Nanobody mutations on a helical face of ClpB

An aspartate stood out on this site, a negative charge directly beside a greasy methionine on an exposed helix. The target was the ATP-dependent Clp protease ATP-binding subunit ClpB from Eubacteriales, possibly just one domain of it, and the binder was a 126-residue nanobody.

Target sequence: MVLFKSRYEKELDALMTKIDMNMSNNYKDNAQADFQELESRFTEMKEQGRLKEKTCLYYENRVSDYREKLKGYTHKDQKPYWT

Starting nanobody: QVQLVESGGGLVQAGGSLRLSCAVSGRTDSTALVGWFRQAPGKEREFVATIVWYDEQTLYADSVKGRFTISRDTAKNMVFLQMNSLKIEDTALYYCAVIRTPGLLDFRQPKDYSYWGQGTQVTVSS

In silico complex, binder last:
């Protein structure tokens, strides 16, 4: 296992930390926004060849885990308002 | 590996102040969090405060918000807990702890922190 992280890996980890902080605070909208940024930056880094294959797999799994966790943390399917 | 050494504990009167320090050695990167927990005799370890190393975002337990302030000094690799308006119920062994690797963690939960110090005793007297 490589213990040294590139600046790209550090950026992705910082985004994951933001999501976790917002979830720890129960700030749903902020957590969702940070996750969208995580997805966008990860996709960009993959397309630009910034990440080795093993590293890509690691973050793909993390993004998938976040996607599943945050699915129930949104009200996109549930649109009751005021009445 | 990450090593943590707490200091600054002691005996203080209720209403007084105390500043705890946590020296962090070993590999720390910009994504780490350093938090404080406390444990009184016969009680479970309780979350106090945590700080994100790279941007200084903080999270506090409700019982200490407004009285305690967590901060960090990257040049010295130190995290501090400034404790003001101390109460008898603040008496506990205070631990610092580190999360090195993010990912679906609850920063209030002791089980999500990977490295722990030995603790420093804070005793608040009337």
């Amino acid at each position: 296992m490589v213990l040294f992280k590139s600046r790209y890996e550090k950026e992705l980890d910082a985004l994951m930390t933001k999501i976790d902080m917002n979830m720890s605070n129960n700030y749903k909208d902020n957590a969702q926004a940070d996750f969208q940024e995580l997805e966008s930056r990860f996709t960009e880094m993959k397309e630009q060849g910034r990440l080795k294959e093993k590293t890509c797999l690691y973050y793909e799994n993390r993004v998938s885990d976040y996607r599943e966790k945050l699915k129930g943390y949104t009200h996109k399917d549930q649109k009751p308002y005021w009445t | 590996q990450v090593q943590l050494v707490e200091s600054g504990g002691g005996l203080v009167q209720a209403g007084g102040s105390l500043r705890l320090s946590c020296a962090v050695s070993g590999r720390t990167d910009s994504t780490a969090l350093v938090g404080w927990f406390r444990q009184a005799p016969g009680k479970e370890r309780e979350f106090v405060a945590t700080i994100v190393w790279y941007d200084e975002q903080t999270l506090y337990a409700d019982s200490v918000k407004g009285r305690f302030t967590i901060s960090r000094d990257t040049a010295k690799n130190m995290v501090f807990l400034q404790m003001n308006s101390l109460k008898i119920e603040d008496t506990a062994l205070y631990y610092c702890a580190v999360i090195r690797t993010p990912g679906l963690l609850d920063f209030r939960q002791p089980k999500d922190y990977s490295y722990w110090g030995q603790g420093t005793q804070v005793t608040v007297s009337s």

All structures and binding verdicts here were computed, and none was checked by experiment. Numbering runs sequentially along each chain, without an antibody scheme. Mutations were always in the nanobody, and each mutant was compared with the parent sequence, meaning the best design up to then.

Initially, CDR2 lay against the target's Ala14, Thr17 and Met21. CDR3 crossed the same helix, hydrogen bonded to the target's aspartate, Asp20, and reached a second helix at Arg62, Asp65, Tyr66 and Lys69.

1. S30R+Y54I+P102H+F107N. Ser30 had no steady partner, Tyr54 touched target Ala14, Pro102 sat against Asp13, Met16 and Thr17, and Phe107 covered Thr17, Asp20 and Met21. With these introduced, the predicted verdict was severe impairment. No reliable complex emerged, so blame could not be assigned, though replacing nonpolar contacts with polar side chains was a plausible cause.

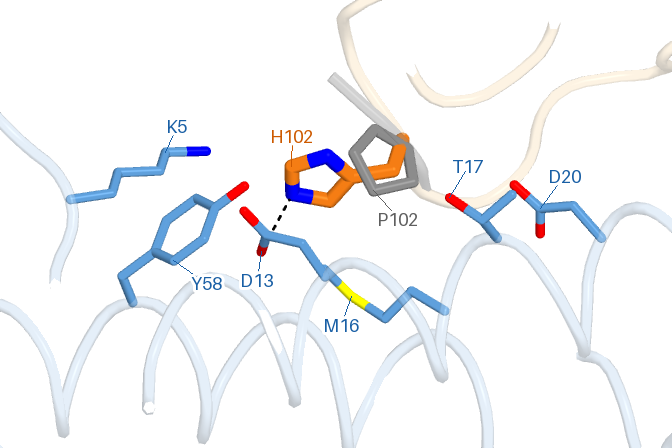
P102H near target Asp13, Met16 and Thr17, with the old side chain gray, the new one orange and target residues blue. Each close-up shows one of several predicted models, with close polar atoms joined by dashes; the discussion ignores those that don't recur across predictions.

2. L104F+F107Y+R108Y. In CDR3, Leu104 lay against target Asp65, Tyr66 and Lys69, Phe107 covered the Met21 area, and Arg108 grazed Ser24 and Asn25. These mutations made the nanobody bind far worse in the prediction. Its placement was too uncertain to show which ring caused trouble.

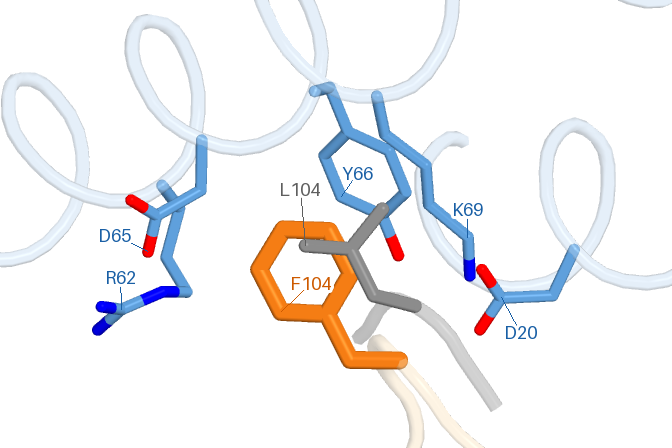
L104F with target Asp65, Tyr66 and Lys69.

3. Y54F+G103L+L105D+R108K. Tyr54 touched target Ala14 and Arg108 skimmed Ser24, while the backbones of Gly103 and Leu105 hydrogen bonded to Asp20. Afterwards, the nanobody was expected to hold on far more loosely than the parent sequence. It had no dependable pose. Leu103 may have crowded the loop, and Asp105 may have repelled target Asp20.

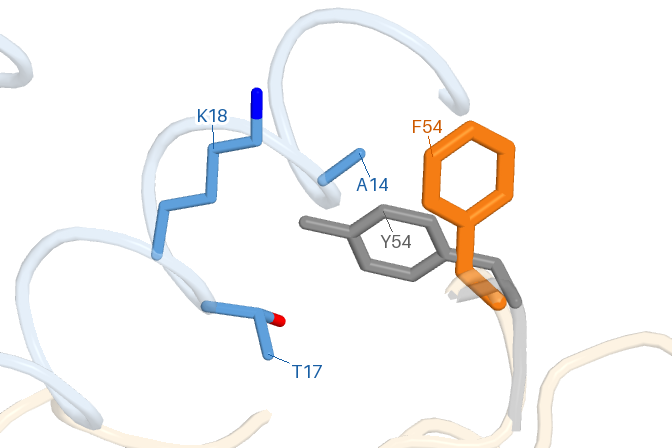
Y54F, overlaid on the earlier pose, with target Ala14, Thr17 and Lys18.

4. T58S+R100Y+F107E. Thr58 brushed target Met21, Arg100 brushed Lys5, and Phe107 rested on Thr17, Asp20 and Met21. This mutant was flagged as probably looser than its parent. Tyr100 reached target Val2 and Glu107 hydrogen bonded to Ser24, but the new carboxylate also sat close to Asp20. That repulsion may have outweighed the gains.

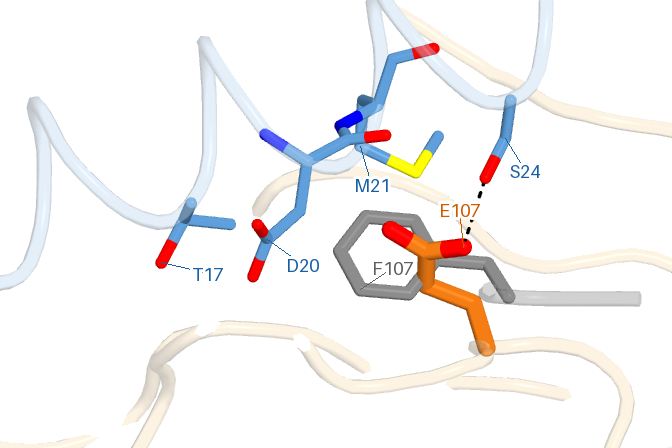
F107E with target Thr17, Asp20, Met21 and Ser24.

5. D106L. Asp106, in CDR3, only grazed target Ser24. The computed verdict for this mutation was impairment. Leucine found nothing more to touch, while the nanobody's Phe107 lost target Thr17 and its Thr31 lost Asp13. The aspartate may have helped shape the loop.

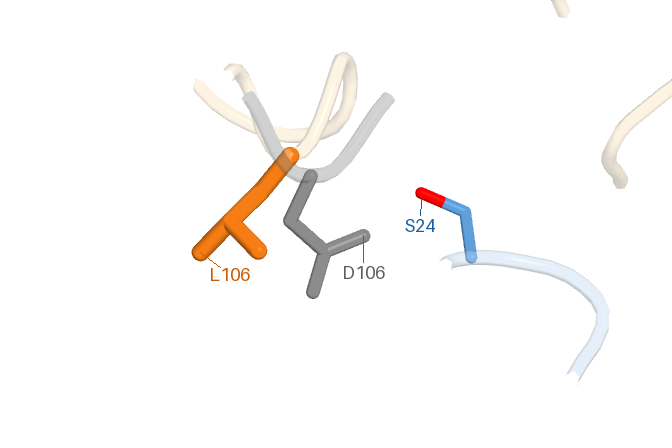
D106L beside target Ser24.

6. P102W. Pro102 nestled against target Asp13, Met16 and Thr17. Tryptophan made the nanobody bind worse in the model. It kept only Asp13, and neighbouring Gly103 lost its backbone hydrogen bonds to target Asp20 and Arg62. Proline's compact, rigid ring probably positioned that backbone.

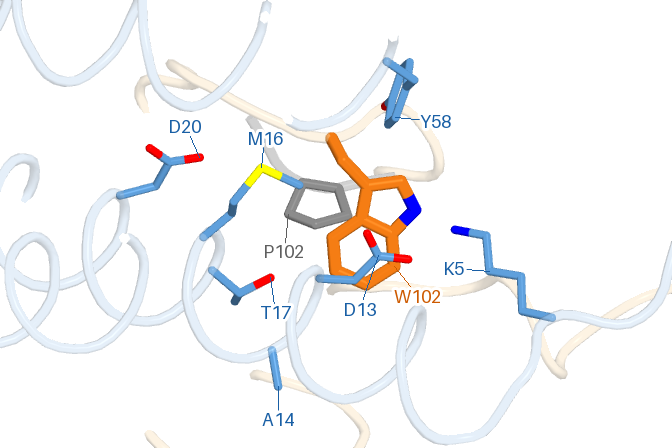
P102W with target Asp13, Met16, Thr17 and Asp20.

7. Y54Q. Tyr54, in CDR2, leaned on target Ala14. After this mutation, the nanobody was predicted to hold on more tightly than the parent sequence. Gln54 had no steady partner, and the nanobody's Asp29 moved near the like-charged target Asp13, so the contacts did not explain the gain. Y54Q was carried forward.

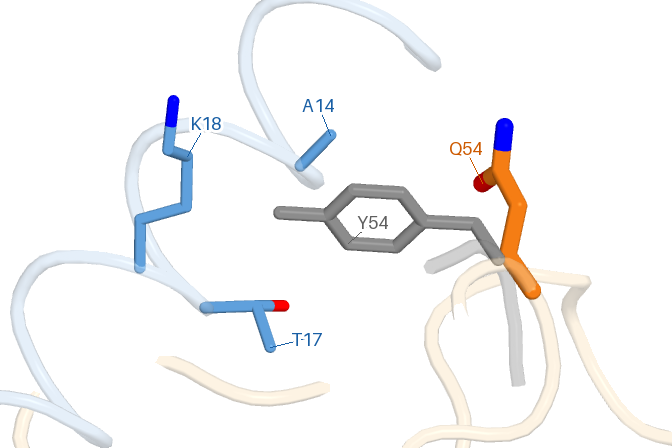
Y54Q with target Ala14, Thr17 and Lys18.

8. Q54Y+L104F+L105F. Gln54 had no lasting contact, Leu104 lay against target Asp65, Tyr66 and Lys69, and Leu105 offered just a backbone hydrogen bond to Asp20. The prediction flagged this mutant as probably tighter. Phe104 kept leucine's packing partners, while Phe105 spread over target Thr17, Asp20 and Met21 and added a backbone bond to Ser24. The restored Tyr54 touched Ala14, Thr17 and Lys18. Only the phenylalanines now differed from the start, so together they helped, probably by covering more surface. This became the parent sequence.

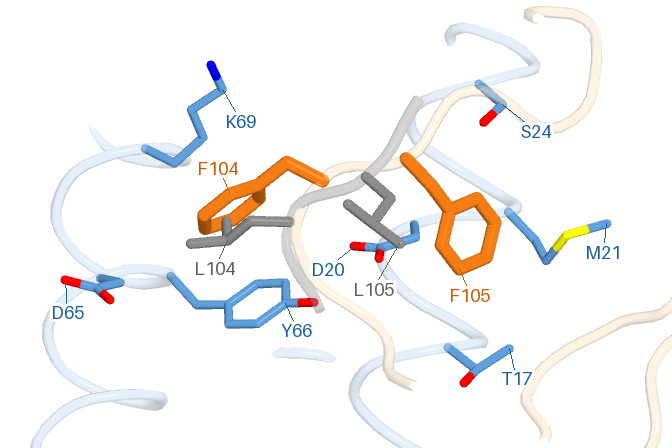
L104F+L105F with target Thr17, Asp20, Met21, Asp65, Tyr66 and Lys69.

9. L33V+L59A+F105L. Leu33 in CDR1 grazed target Met21, Leu59 in CDR2 pressed against it, and Phe105 covered Thr17, Asp20 and Met21. With these introduced, the modelled verdict was severe impairment. Ala59 hardly reached Met21, and Leu105 kept only a backbone bond to Asp20. Shrinking these side chains together probably left the helix poorly covered.

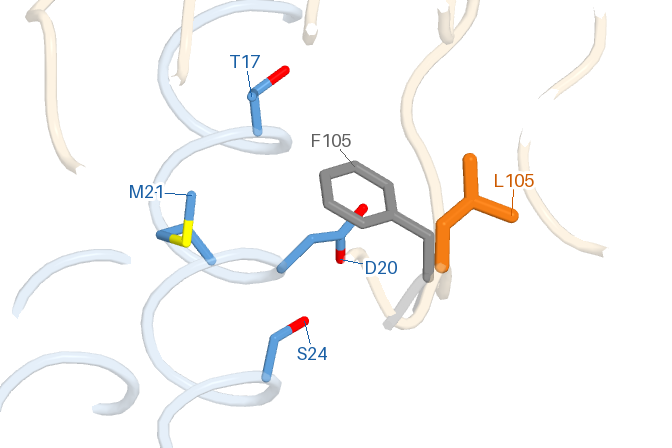
F105L with target Thr17, Asp20, Met21 and Ser24.

10. V52I+D106G+F107Y+D112A. Val52 touched target Met21, Asp106 skimmed Ser24, Phe107 lay across Met21, Ser24 and Asn25, and Asp112 had no steady partner. The set made predicted binding far worse. No trustworthy complex remained to explain why, although F107Y had also been in mutant 2, and Gly106 could have loosened the loop.

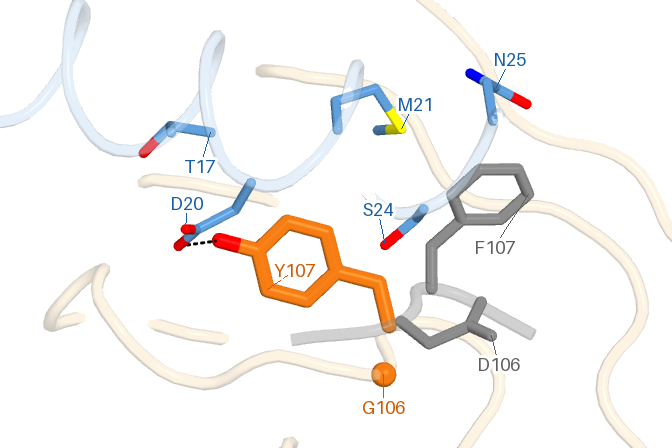
F107Y+D106G with target Met21, Ser24 and Asn25.

11. Y54R+F104Y+F107W. Tyr54 touched target Ala14, Thr17 and Lys18, Phe104 met Asp65, Tyr66 and Lys69, and Phe107 met Met21, Ser24 and Asn25. Afterwards, the computed grip was far looser than the parent's. Each new side chain found a hydrogen bond, but the backbone bonds from Pro102 to target Arg62 and from Phe105 to Asp20 vanished. The larger rings may have displaced CDR3.

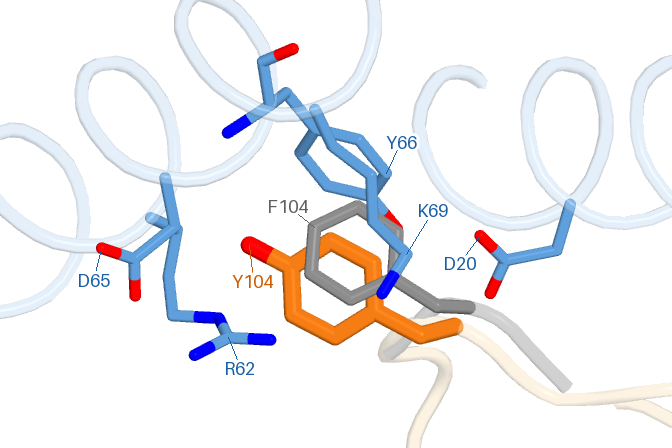
F104Y with target Arg62, Asp65, Tyr66 and Lys69.

12. E56D+L59S+F107I+R108W. Glu56 had no steady partner, Leu59 and Phe107 both touched target Met21, and Arg108 hydrogen bonded to Ser24 and Asn25. This mutant was flagged as probably tighter. Ser59 kept Met21 and bonded to Asn25, Ile107 rested on Met21 and Ser24, and Trp108 lay against Ser24 while bonding to Asn25. Asp56 stayed unengaged, and Phe105 lost Met21 and its bond to Asp20. A closer fit around target Ser24 and Asn25 seemed the likely benefit, though no mutation was isolated. All four were carried forward.

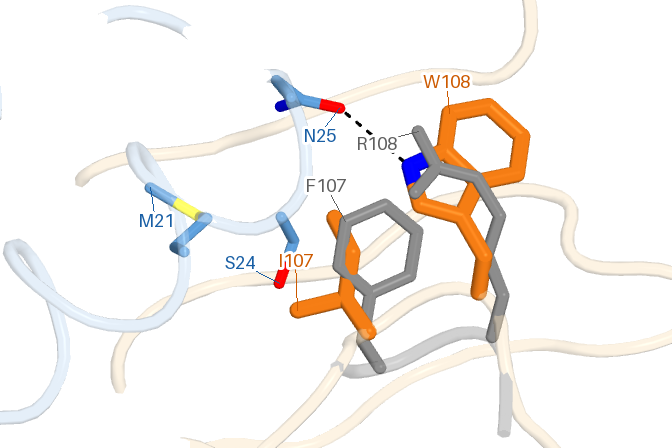
F107I+R108W with target Met21, Ser24 and Asn25.

13. D29V+P102I+F104H+F105T. Asp29 touched target Phe4 and Lys5, Pro102 sat on Asp13, Met16 and Thr17, Phe104 met the second helix, and Phe105 covered Thr17 and Asp20. The predicted verdict was impairment. Val29 stayed in contact, but His104 only skimmed target Asp20 and Lys69, and both Ile102 and Thr105 lost Thr17. Thinner nonpolar packing was the likely cost.

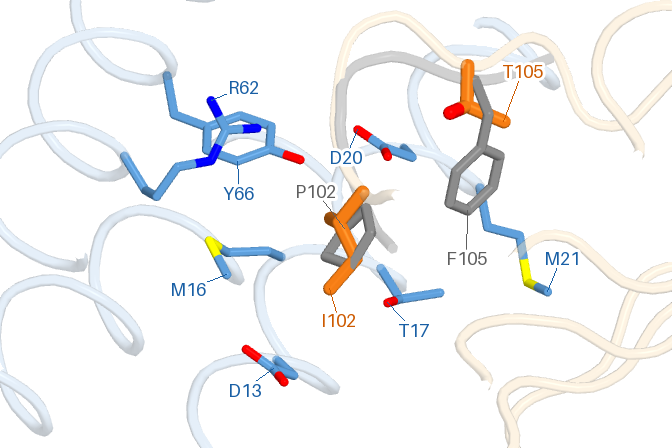
P102I+F105T with target Asp13, Met16, Thr17 and Asp20.

14. P102L+F104E+F105E. The original residues spanned target Asp13, Met16, Thr17 and Asp20, along with Asp65, Tyr66 and Lys69. These mutations made the nanobody bind far worse in the model. No credible pose resulted, plausibly because carboxylates replaced rings next to target Asp20 and Asp65.

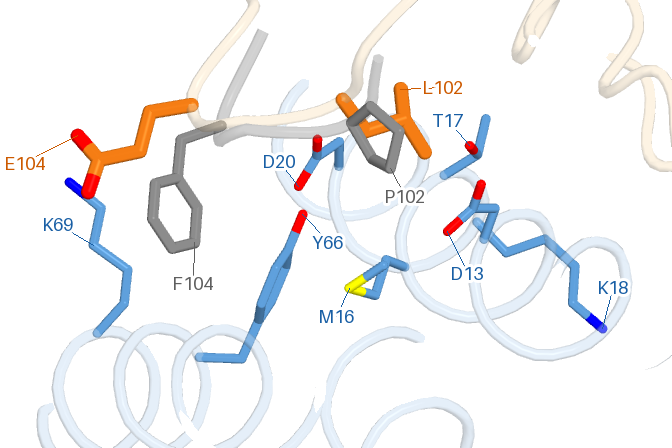
P102L+F104E, overlaid on the earlier pose, with target Met16, Asp20, Tyr66 and Lys69.

15. T58S+P102K+G103P+F105Y. Thr58 brushed target Met21, Pro102 sat on Asp13, Met16 and Thr17, Gly103 bonded through its backbone to Asp20 and Tyr66, and Phe105 covered Thr17 and Asp20. Afterwards, the expected hold was looser than the parent's. Lys102 and Pro103 merely grazed target Asp20 and Tyr66, and Tyr105 lost Thr17. Proline has no backbone NH to donate, which probably contributed at 103.

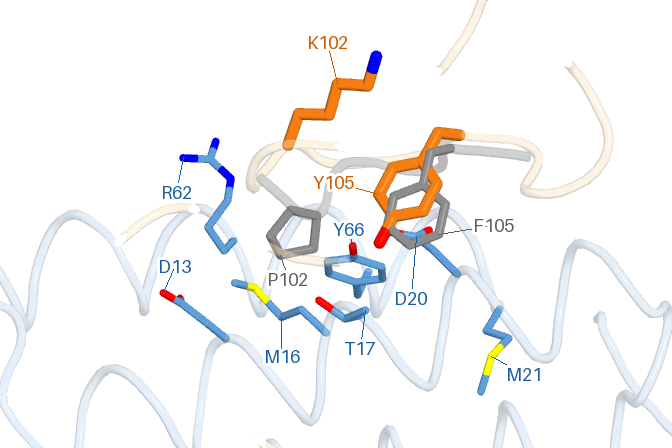
F105Y+P102K with target Met16, Thr17, Asp20 and Tyr66.

16. S30G+F104Y+D106E+I107A. Ser30 skimmed target Lys5 and Asp106 skimmed Ser24, while Phe104 met the second helix and Ile107 rested on Met21 and Ser24. The prediction flagged this mutant as far looser. Tyr104 hydrogen bonded to target Asp65 but lost Tyr66 and the backbone bond to Asp20, and Ala107 no longer reached Met21. Those losses were the likeliest causes.

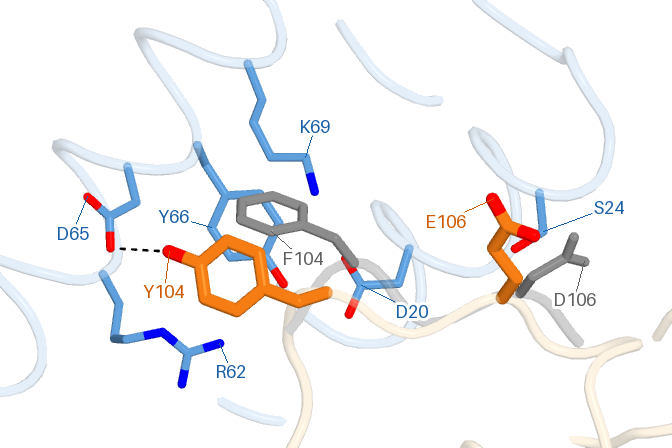
F104Y+D106E with target Asp20, Ser24, Asp65, Tyr66 and Lys69.

17. Y54E+Q57F+F104D. Tyr54 by now touched target Lys10, Gln57 lay along Lys18 and Met21, and Phe104 met Asp65, Tyr66 and Lys69. With these introduced, the computed verdict was severe impairment. The complex could not be placed reliably. As in mutant 14, an acid at 104 beside the target's aspartates was a suspect.

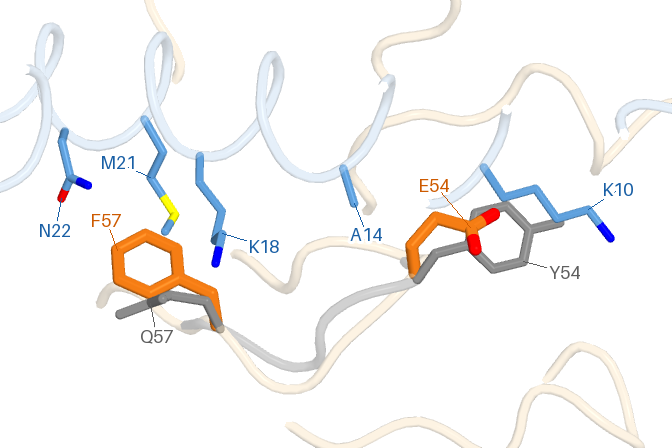
Q57F+Y54E, overlaid on the earlier pose, with target Lys10, Lys18 and Met21.

18. D29G+G103D+F105W+D106W. Asp29 touched target Phe4 and Lys5, Gly103 bonded to Asp20 and Tyr66, Phe105 covered Thr17 and Asp20, and Asp106 grazed Ser24. The set made predicted binding far worse. Without a dependable pose the cause was uncertain, but Asp103 would have brought bulk and negative charge right up to target Asp20.

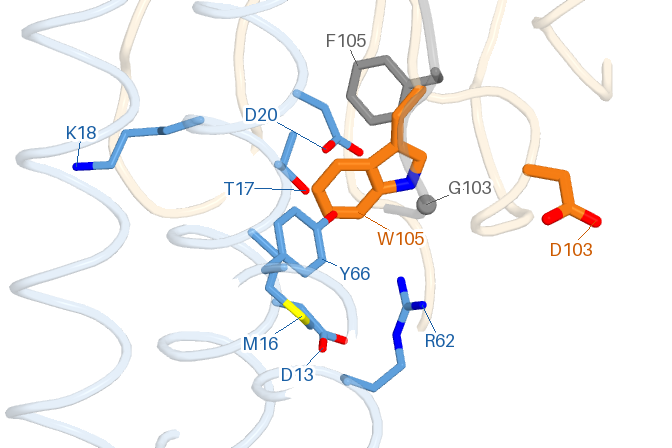
F105W+G103D, overlaid on the earlier pose, with target Thr17, Asp20 and Tyr66.

19. S30G. Ser30, in CDR1, only brushed target Lys5. After this mutation, the nanobody was predicted to hold on about as tightly as the parent sequence, which was retained. Gly30 had no steady contact. The position appeared peripheral, suggesting that mutant 16 had suffered from its other mutations.

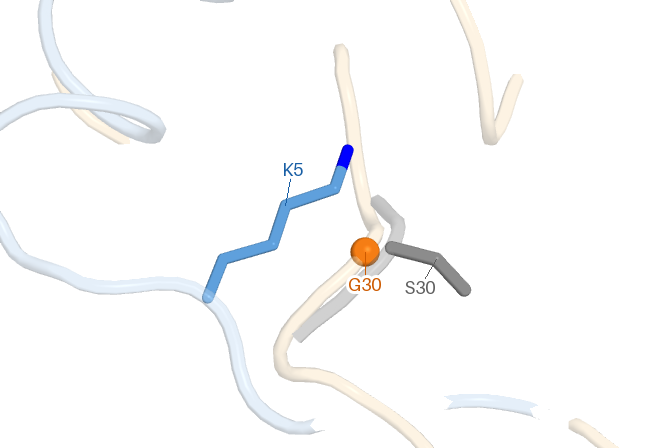
S30G beside target Lys5.

The best design overall was mutant 12, which differed from the start by E56D+L59S+L104F+L105F+F107I+R108W. Its predicted binding was far better than the starting nanobody's, and its interface was modelled with confidence.

Final nanobody: QVQLVESGGGLVQAGGSLRLSCAVSGRTDSTALVGWFRQAPGKEREFVATIVWYDDQTSYADSVKGRFTISRDTAKNMVFLQMNSLKIEDTALYYCAVIRTPGFFDIWQPKDYSYWGQGTQVTVSS

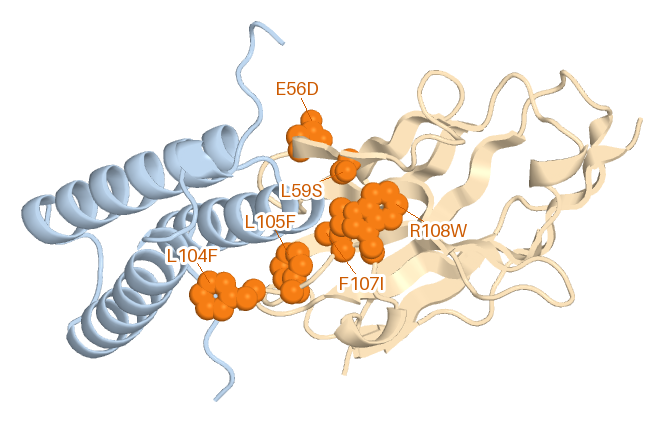
The whole final complex, with the target pale blue, the nanobody pale orange and side chains that differ from the start as orange spheres.

The predictions favored a CDR3 that met target Asp20 with backbone hydrogen bonds and covered its surroundings with nonpolar side chains. That meant compact Pro102 against target Asp13, Met16 and Thr17, followed by Gly103, with its free NH and no side chain. Phenylalanine suited 104, against Asp65, Tyr66 and Lys69, and 105, over Thr17 and Asp20. Further along, the favored combination was hydrophobic Ile107 on target Met21, with Trp108 and small, polar Ser59 hydrogen bonding to Asn25. In CDR2, Val52 and Gln57 added cover over Met21, and Asp55 formed a salt bridge with target Lys18. Positions 30 and 54 looked more tolerant.

The predictions disfavored acids at 103, 104, 105 or 107, all near target Asp20, along with replacing Pro102 or Gly103 and putting leucine at 106. Mutants with tyrosine at 104, or with tyrosine, tryptophan or alanine at 107, also fared badly. Most of these mutations came in groups, so the individual preferences remained inferences.